The target is a Streptomyces protein containing a bifunctional DNA primase/polymerase N-terminal domain. The site in question combines helical surface with neighbouring loops, and the binder is a nanobody.

Target sequence: MSIWAPAGSGTRGAGDGRGTSGGGRDAGGRGPGGPGRRPGREPRAGEPTGPGIQWLASAGTYPRALLALWEADPEAPAALPCGSVFDVVSVVSVFGRQMLDQLWAEGPGSGPVACHRGRTLVFAAPGTAARLPALLGWEEWGQSVPPLLCHGPGDAITVPPVSPADAGTPGSRWLLAPDARHPWLPGPEVLLWACVRAARAAASPEARGSIFLHADQGANVYDVSRRR

Starting nanobody: EVQLVESGGGVVQPGRSLRLSCAASGFTFSSYSMHWVRQAPGKGLEWIGNIARDGLVFYNPSLKSLVTISRDDSTNTLYLQMNSLRAEDTAIYYCARRRKRPVSTSIEGLFEYWGKGTLVTVSS

In silico complex, binder last:
């Protein structure tokens, strides 16, 4: 059974097929929250779901023990090894938000994303940490990308708790929490593209003027600075 | 009313090539990244790739040698060229446009608009 199957007839092509806007449906109604789900606790913004927690645990050496630990203490942080189930690319959050804007607006999207103490942690396909720095070294805009911390085999990262106690848990939270057993993860080429485009966008005259005046002042077309 | 209409599917012999088209309307096509996704019988959705508005293309690494994505902004048309087709390429092929902001880490949560799909059957 495809998760994309319409929940009812006519969702997408609108069940009518009458040359109208077609896709509204099939896109709607088949997302997360599959059958049999018990929402005694609906996921909060930034909380992993049951399948997402299983995915995170699968990165650990002893997934069942980690699942048991989180059942007993959902607010516990955990260190997860990188390199097998995922790699992680960490960048200062000002730039990380620009990368996410590119990924979400024009790119293929992102997988899970967390933030921790002013850094954005982008979960990536295994192998990304080994390749991305070298790929950036070949790019014209590569030196405009802030230093990345690329975590792969032999590295571990601390993930935010699977159930934060409150919204006041500062400095460590999910921006897009895992909610699938096998989330899609961007690879090195996708993240390279996002880094380069974020760097280019930050350097444009419109963006530089907007940065100086605050992002919501996008009507500024004056070129305050043409330096590189 | 965003509308995406795929065409070009059908029955094709293994080893042959096929080009799919997606006619877009109801939005400024040149301002959006466009995507191809497929679903084989009994399987989940599989992302094939996308082409950004500046023409840069990203592919699913497992499919990269088999597919080419292109766009023609003057005709509001997205293309998928598939080569050396095999039985496992039998699927419904969809074109899709991203949500501005994802609601899920799964493929279906990344896209707001989908076409009806076009069936490709690879059989001898």
């Amino acid at each position: 059974m495809s998760i994309w199957a319409p929940a009812g007839s006519g969702t997408r092509g609108a069940g009518d097929g009458r040359g109208t806007s077609g896709g509204g449906r099939d896109a709607g109604g088949r997302g997360p929250g599959g059958p049999g789900r018990r929402p005694g606790r609906e996921p909060r913004a930034g909380e992993p779901t049951g399948p997402g927690i299983q995915w995170l645990a699968s990165a650990g050496t002893y997934p069942r023990a980690l699942l048991a630990l989180w059942e007993a203490d959902p607010e516990a942080p955990a260190a997860l090894p990188c390199g097998s189930v995922f790699d992680v690319v960490s960048v200062v959050s000002v730039f990380g938000r620009q990368m996410l804007d590119q990924l979400w607006a024009e790119g293929p999207g992102s997988g899970p994303v967390a933030c921790h103490r002013g850094r954005t942690l982008v979960f990536a396909a295994p192998g990304t940490a080994a390749r991305l720095p070298a790929l950036l070294g070949w790019e014209e805009w590569g030196q405009s990308v802030p230093p990345l911390l690329c975590h792969g085999p032999g590295d571990a990262i601390t993930v935010p708790p699977v159930s934060p106690a409150d919204a006041g848990t500062p400095g460590s939270r999910w921006l897009l929490a895992p909610d699938a057993r096998h989330p899609w993860l961007p690879g090195p080429e996708v993240l390279l593209w996002a880094c380069v485009r974020a760097a280019r966008a930050a350097a444009s005259p419109e963006a530089r003027g907007s940065i100086f005046l605050h992002a919501d002042q996008g009507a500024n077309v004056y070129d305050v600075s043409r330096r590189r | 009313e965003v509308q995406l209409v795929e065409s070009g599917g059908g029955v094709v012999q293994p080893g042959r090539s096929l080009r799919l088209s997606c006619a877009a309307s109801g939005f400024t096509f040149s301002s959006y990244s466009m995507h191809w996704v497929r679903q084989a019988p009994g399987k989940g959705l599989e992302w094939i790739g996308n082409i950004a508005r500046d023409g840069l293309v990203f592919y699913n690494p497992s499919l990269k040698s088999l597919v080419t994505i292109s766009r023609d902004d003057s005709t509001n048309t997205l293309y998928l060229q598939m080569n050396s087709l095999r039985a496992e390429d039998t699927a419904i092929y969809y074109c899709a446009r991203r949500r501005k902001r994802p609601v899920s880490t799964s493929i279906e949560g990344l896209f707001e608009y989908w076409g009806k799909g076009t069936l490709v059957t690879v059989s001898s």

Numbering runs sequentially along each chain and follows no antibody scheme. Every structure here is a computed prediction, and every outcome is calculated from its interface rather than measured.

On the target, the helices contribute Trp104, Glu106, Glu189, Val190 and Trp193, while the loops supply Pro108, Leu176, Asp179 and Trp184. The starting nanobody lays CDR2 against the target's Glu106, Pro108 and Trp193, and runs CDR3 past the target's Trp104 toward Leu176 and Asp179. This design is the current lead until another improves on it.

F58R, in CDR2, is predicted to weaken binding severely. The binder's Phe58 rests against the target's Pro108, Glu189, Val190 and Trp193, and with arginine there the nanobody cannot be placed reliably. A charged group is probably a poor match for this largely nonpolar patch, even with a glutamate nearby. The swap is dropped.

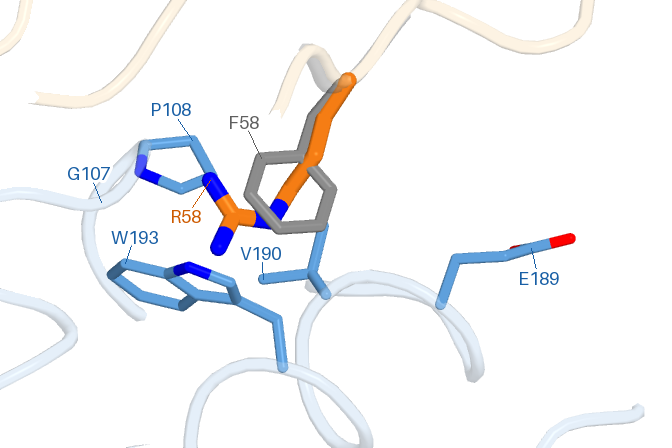
F58R laid onto the earlier pose, with the old side chain gray, the new one orange, and the target's Gly107, Pro108, Glu189, Val190 and Trp193 blue. The close-ups each come from a single predicted structure, whose polar contacts are dashed; the description keeps to bonds found in a majority of the models.

With R101P, in CDR3, the modelled interaction is essentially unchanged. The binder's Arg101 leans on the target's Trp104 but also lies near a like charge, the target's Arg97. Proline keeps the tryptophan contact and removes that charge, and in the shifted pose the binder's Lys100 meets the target's Ala105. This yields no net gain, so the starting design stays.

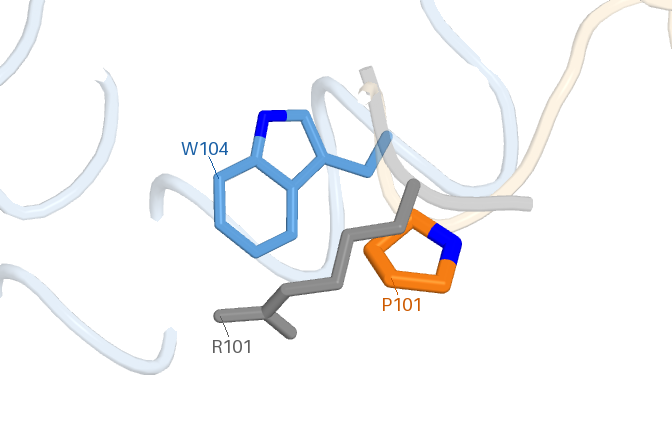
R101P beside the target's Trp104, with the old binder laid onto the new pose.

R101N leaves predicted binding about where it was. Asparagine finds no consistent partner, while the nanobody moves and brings its Trp114 against the target's Pro32. Taken with the proline result, this suggests that Arg101 contributes little on balance. The swap is not kept.

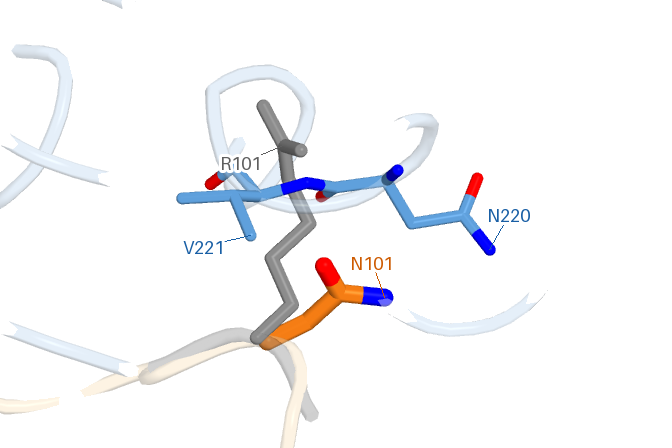
R101N with the target's Asn220 and Val221, the old binder superimposed on the new pose.

Back in CDR2, F58I makes no appreciable difference to the modelled interaction. Of the phenylalanine's partners, isoleucine retains only the target's Trp193. The pose adjusts, however, so that the binder's Trp47 reaches the target's Val190 and the binder's Leu110 reaches the target's Trp184. That extra packing may compensate for the smaller hydrophobic side chain. Phe58 stays.

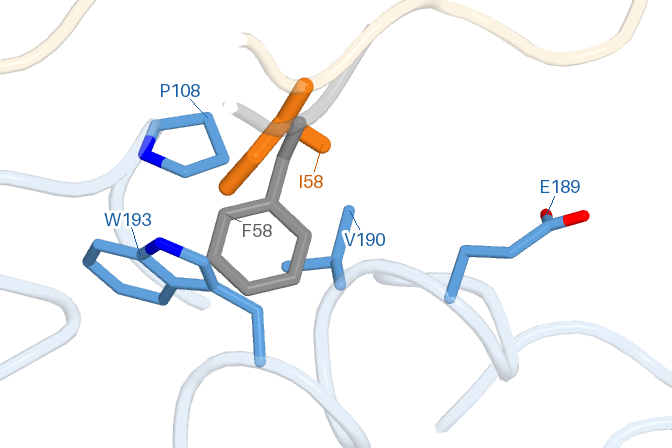
F58I among the target's Pro108, Glu189, Val190 and Trp193.

The CDR3 pair R99H/K100P is predicted to strengthen binding, and this design becomes the current lead. Beforehand, the binder's Arg99 and Lys100 only graze the target's Trp104. In the new pose Pro100 still grazes it and His99 has no steady partner, so the contacts do not explain the gain. Proline might stiffen the loop, or shedding positive charge might help, but neither swap is tested alone.

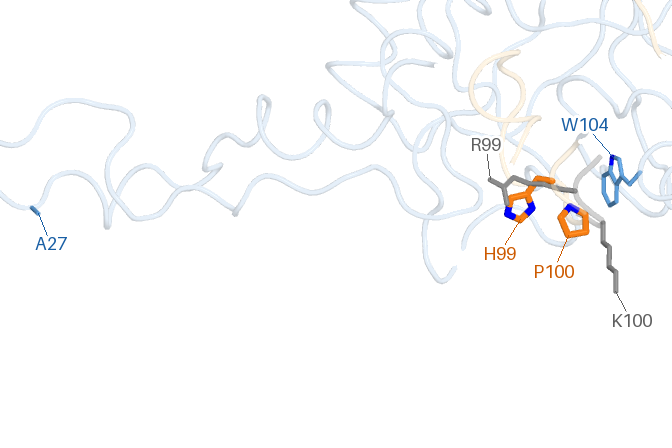
R99H/K100P with the target's Ala27 and Trp104.

When F58Y is added to that design, the modelled interaction gets weaker. In the current lead, Phe58 covers the target's Pro108, Val190 and Trp193, whereas the tyrosine design has no trustworthy pose. Since isoleucine is tolerated and arginine is not, the likely trouble is polarity: a hydroxyl is costly to bury without a hydrogen-bond partner. Phenylalanine is retained.

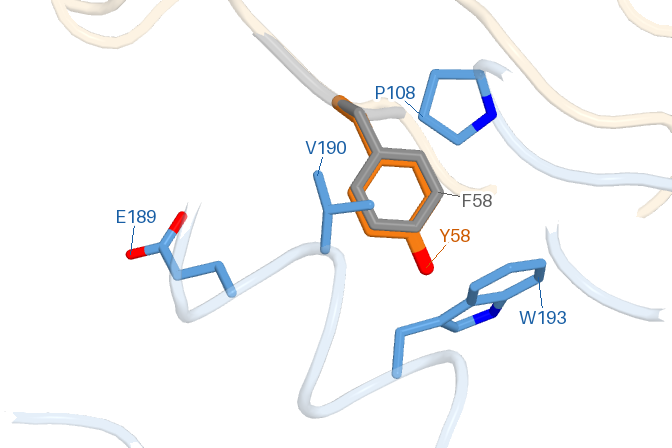
F58Y placed on the earlier pose, alongside the target's Pro108, Glu189, Val190 and Trp193.

R53K, in CDR2, has little effect on predicted binding. Lysine lies against the target's Glu106 and forms a salt bridge with it, just as arginine does, so either long, positive side chain seems to serve. As the pose shifts, the binder's Val103 picks up the target's Pro43, and the backbone of the binder's Ser106 loses its hydrogen bond to the target's Asp179. The current lead keeps Arg53.

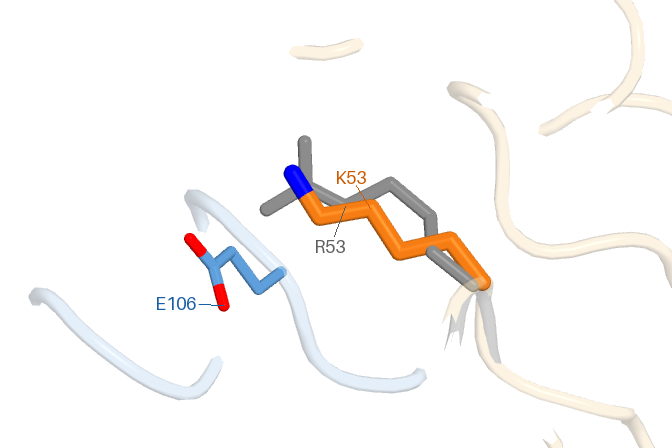
R53K next to the target's Glu106, with the old binder overlaid on the new pose.

The CDR3 swap P102V is predicted to weaken binding. The binder's Pro102 sits against the target's Trp104 and Leu176, and the valine design is too uncertainly placed to read new contacts from it. Valine is also nonpolar, so what goes missing may be the shape of the proline ring or its restraint on the backbone. Pro102 remains.

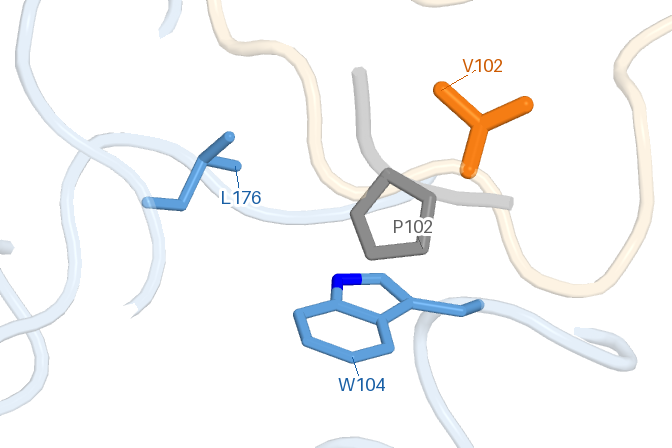
P102V laid onto the earlier pose, with the target's Trp104 and Leu176.

With L110M, further along CDR3, the modelled interaction gets much stronger. The binder's Leu110 merely brushes the target's Ser110, whereas methionine, in a shifted pose, settles against the target's Trp184. Its longer, unbranched side chain can probably reach the indole more comfortably, and sulfur tends to sit well against aromatic rings. The swap joins R99H/K100P in the current lead.

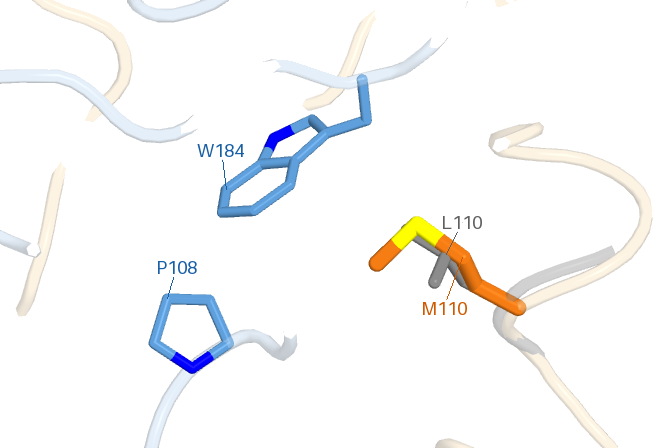
L110M near the target's Pro108 and Trp184, with the old binder laid onto the new pose.

A52L, in CDR2, is predicted to strengthen binding. The binder's Ala52 hardly reaches the target's Glu106, while leucine extends to the target's Gly107 and Trp193. The nanobody moves and gives up the salt bridge between its Asp54 and the target's Arg197. The added nonpolar packing apparently outweighs that ion pair, and Leu52 is carried forward.

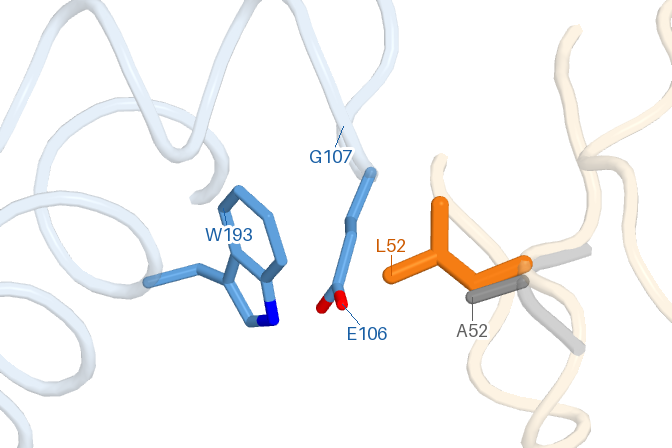
A52L with the target's Glu106, Gly107 and Trp193.

S106W, in CDR3, makes the modelled interaction far weaker. In the current lead, the backbone of Ser106 hydrogen-bonds to the target's Asp179. With tryptophan that bond is gone, the new side chain lies on the target's Ala180, and the binder's Met110 gains contact with the target's Trp104. R53K loses the same bond without evident cost, so the larger problem may be a bulky ring displacing the loop. The swap is discarded.

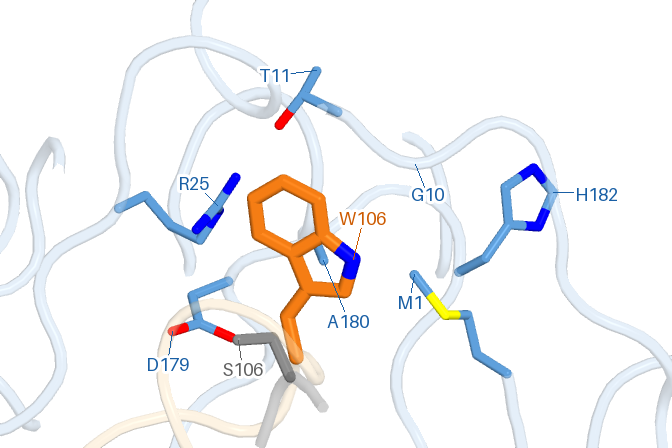
S106W with nearby target residues, including Asp179, Ala180 and His182.

Predicted binding holds roughly steady with L56F, in CDR2. The binder's Leu56 touches the target's Trp193, but phenylalanine makes no lasting contact, and the altered pose brings the binder's Thr105 against the target's Pro178. Either the leucine contact is modest or the new packing offsets its loss. Leu56 stays.

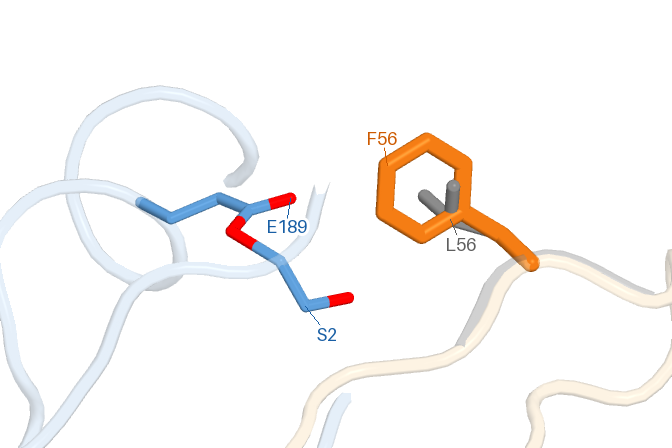
L56F with the target's Ser2 and Glu189, the old binder superimposed on the new pose.

L56F/S104N, spanning CDR2 and CDR3, is predicted to weaken binding sharply. The pose changes and the binder's Phe56 only skims the target's Trp193, yet the binder's Asn104 still hydrogen-bonds to the target's Asp179, as serine does. These contacts hardly account for so large a loss. Because L56F alone is neutral, suspicion falls on S104N or on the combination, and perhaps the longer amide keeps its bond only by moving the loop. Neither swap is kept.

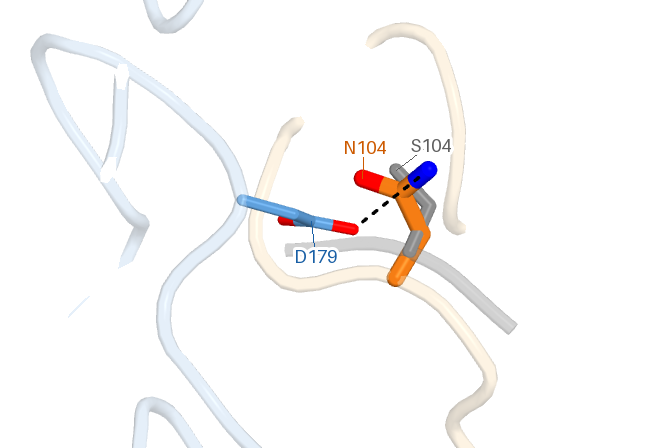
S104N beside the target's Asp179, with the old binder overlaid on the new pose.

T105V, in CDR3, leaves the modelled interaction about as strong as before. The hydroxyl of the binder's Thr105 bonds to both the side chain and the backbone of the target's Asp179. Valine forfeits those bonds but keeps the main-chain ones to the target's Asp179 and Trp184. In the adjusted pose it still contacts the target's Gly111, Pro112 and Leu176, and adds Pro178 and Pro183. This looks like an even trade of polar bonding for packing, and threonine stays.

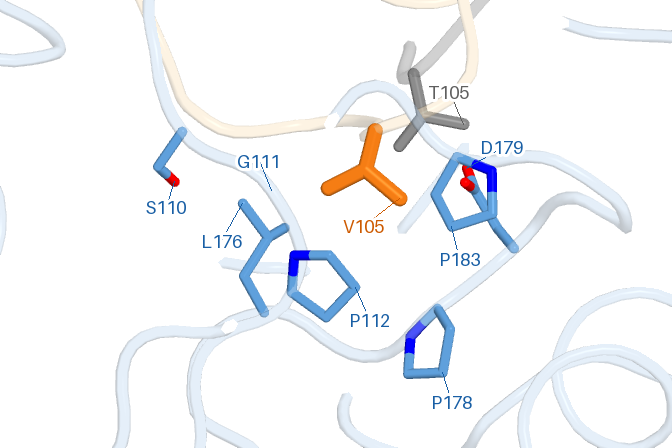
T105V amid the target's Ser110, Gly111, Pro112, Leu176, Pro178, Asp179 and Pro183.

For Y59L, in CDR2, the prediction is no real change in binding. The pose moves, but neither tyrosine nor leucine steadily engages the target, which plausibly explains the indifference. The current lead stands.

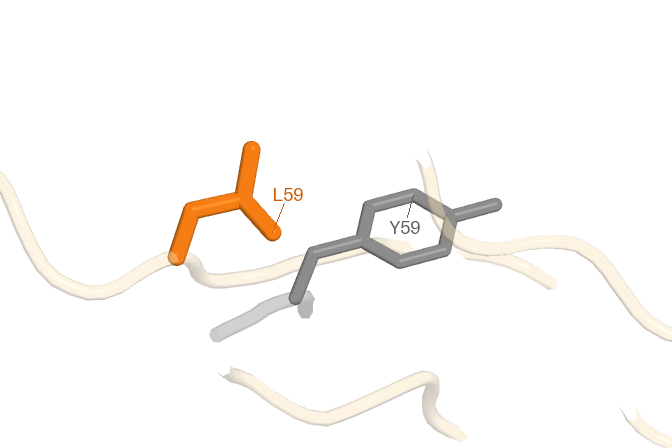
Y59L, with no target residue close enough to be drawn.

The best design overall carries A52L/R99H/K100P/L110M. Its interface is confidently modelled, and its predicted binding is far stronger than that of the starting nanobody.

Final sequence: EVQLVESGGGVVQPGRSLRLSCAASGFTFSSYSMHWVRQAPGKGLEWIGNILRDGLVFYNPSLKSLVTISRDDSTNTLYLQMNSLRAEDTAIYYCARRHPRPVSTSIEGMFEYWGKGTLVTVSS

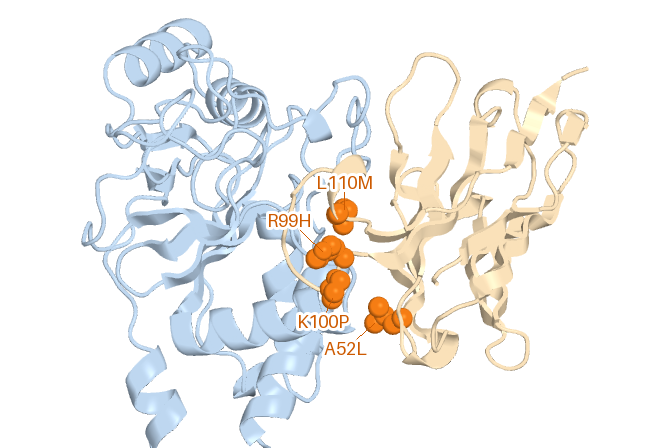
The whole final complex, with the target pale blue, the binder pale orange, and the side chains that differ from the start as orange spheres.

Against this target, the predictions favor nonpolar side chains that reach its tryptophans and the surface around its Pro108. In CDR2, that means leucine at 52, against the target's Trp193, and a hydrophobic residue at 58, where phenylalanine or isoleucine serves. In CDR3, it means methionine at 110, against the target's Trp184, and proline at 102, against the target's Trp104 and Leu176. The binder's His99 and Pro100 are favored as a pair, for reasons the contacts leave open.

Around that core, arginine or lysine at binder position 53 pairs with the target's Glu106. The binder's Ser104, Thr105 and Ser106 hold the target loop around Asp179, where compact side chains seem preferred and valine can replace the threonine. The binder's His35, Trp47, Asn50, Lys64 and Arg98 also make contact, though their importance is untested, while its positions 56, 59 and 101 tolerate the single swaps tried. The predictions argue against a charged or hydroxyl-bearing side chain at 58, valine in place of Pro102, tryptophan at 106, and asparagine at 104, at least alongside Phe56.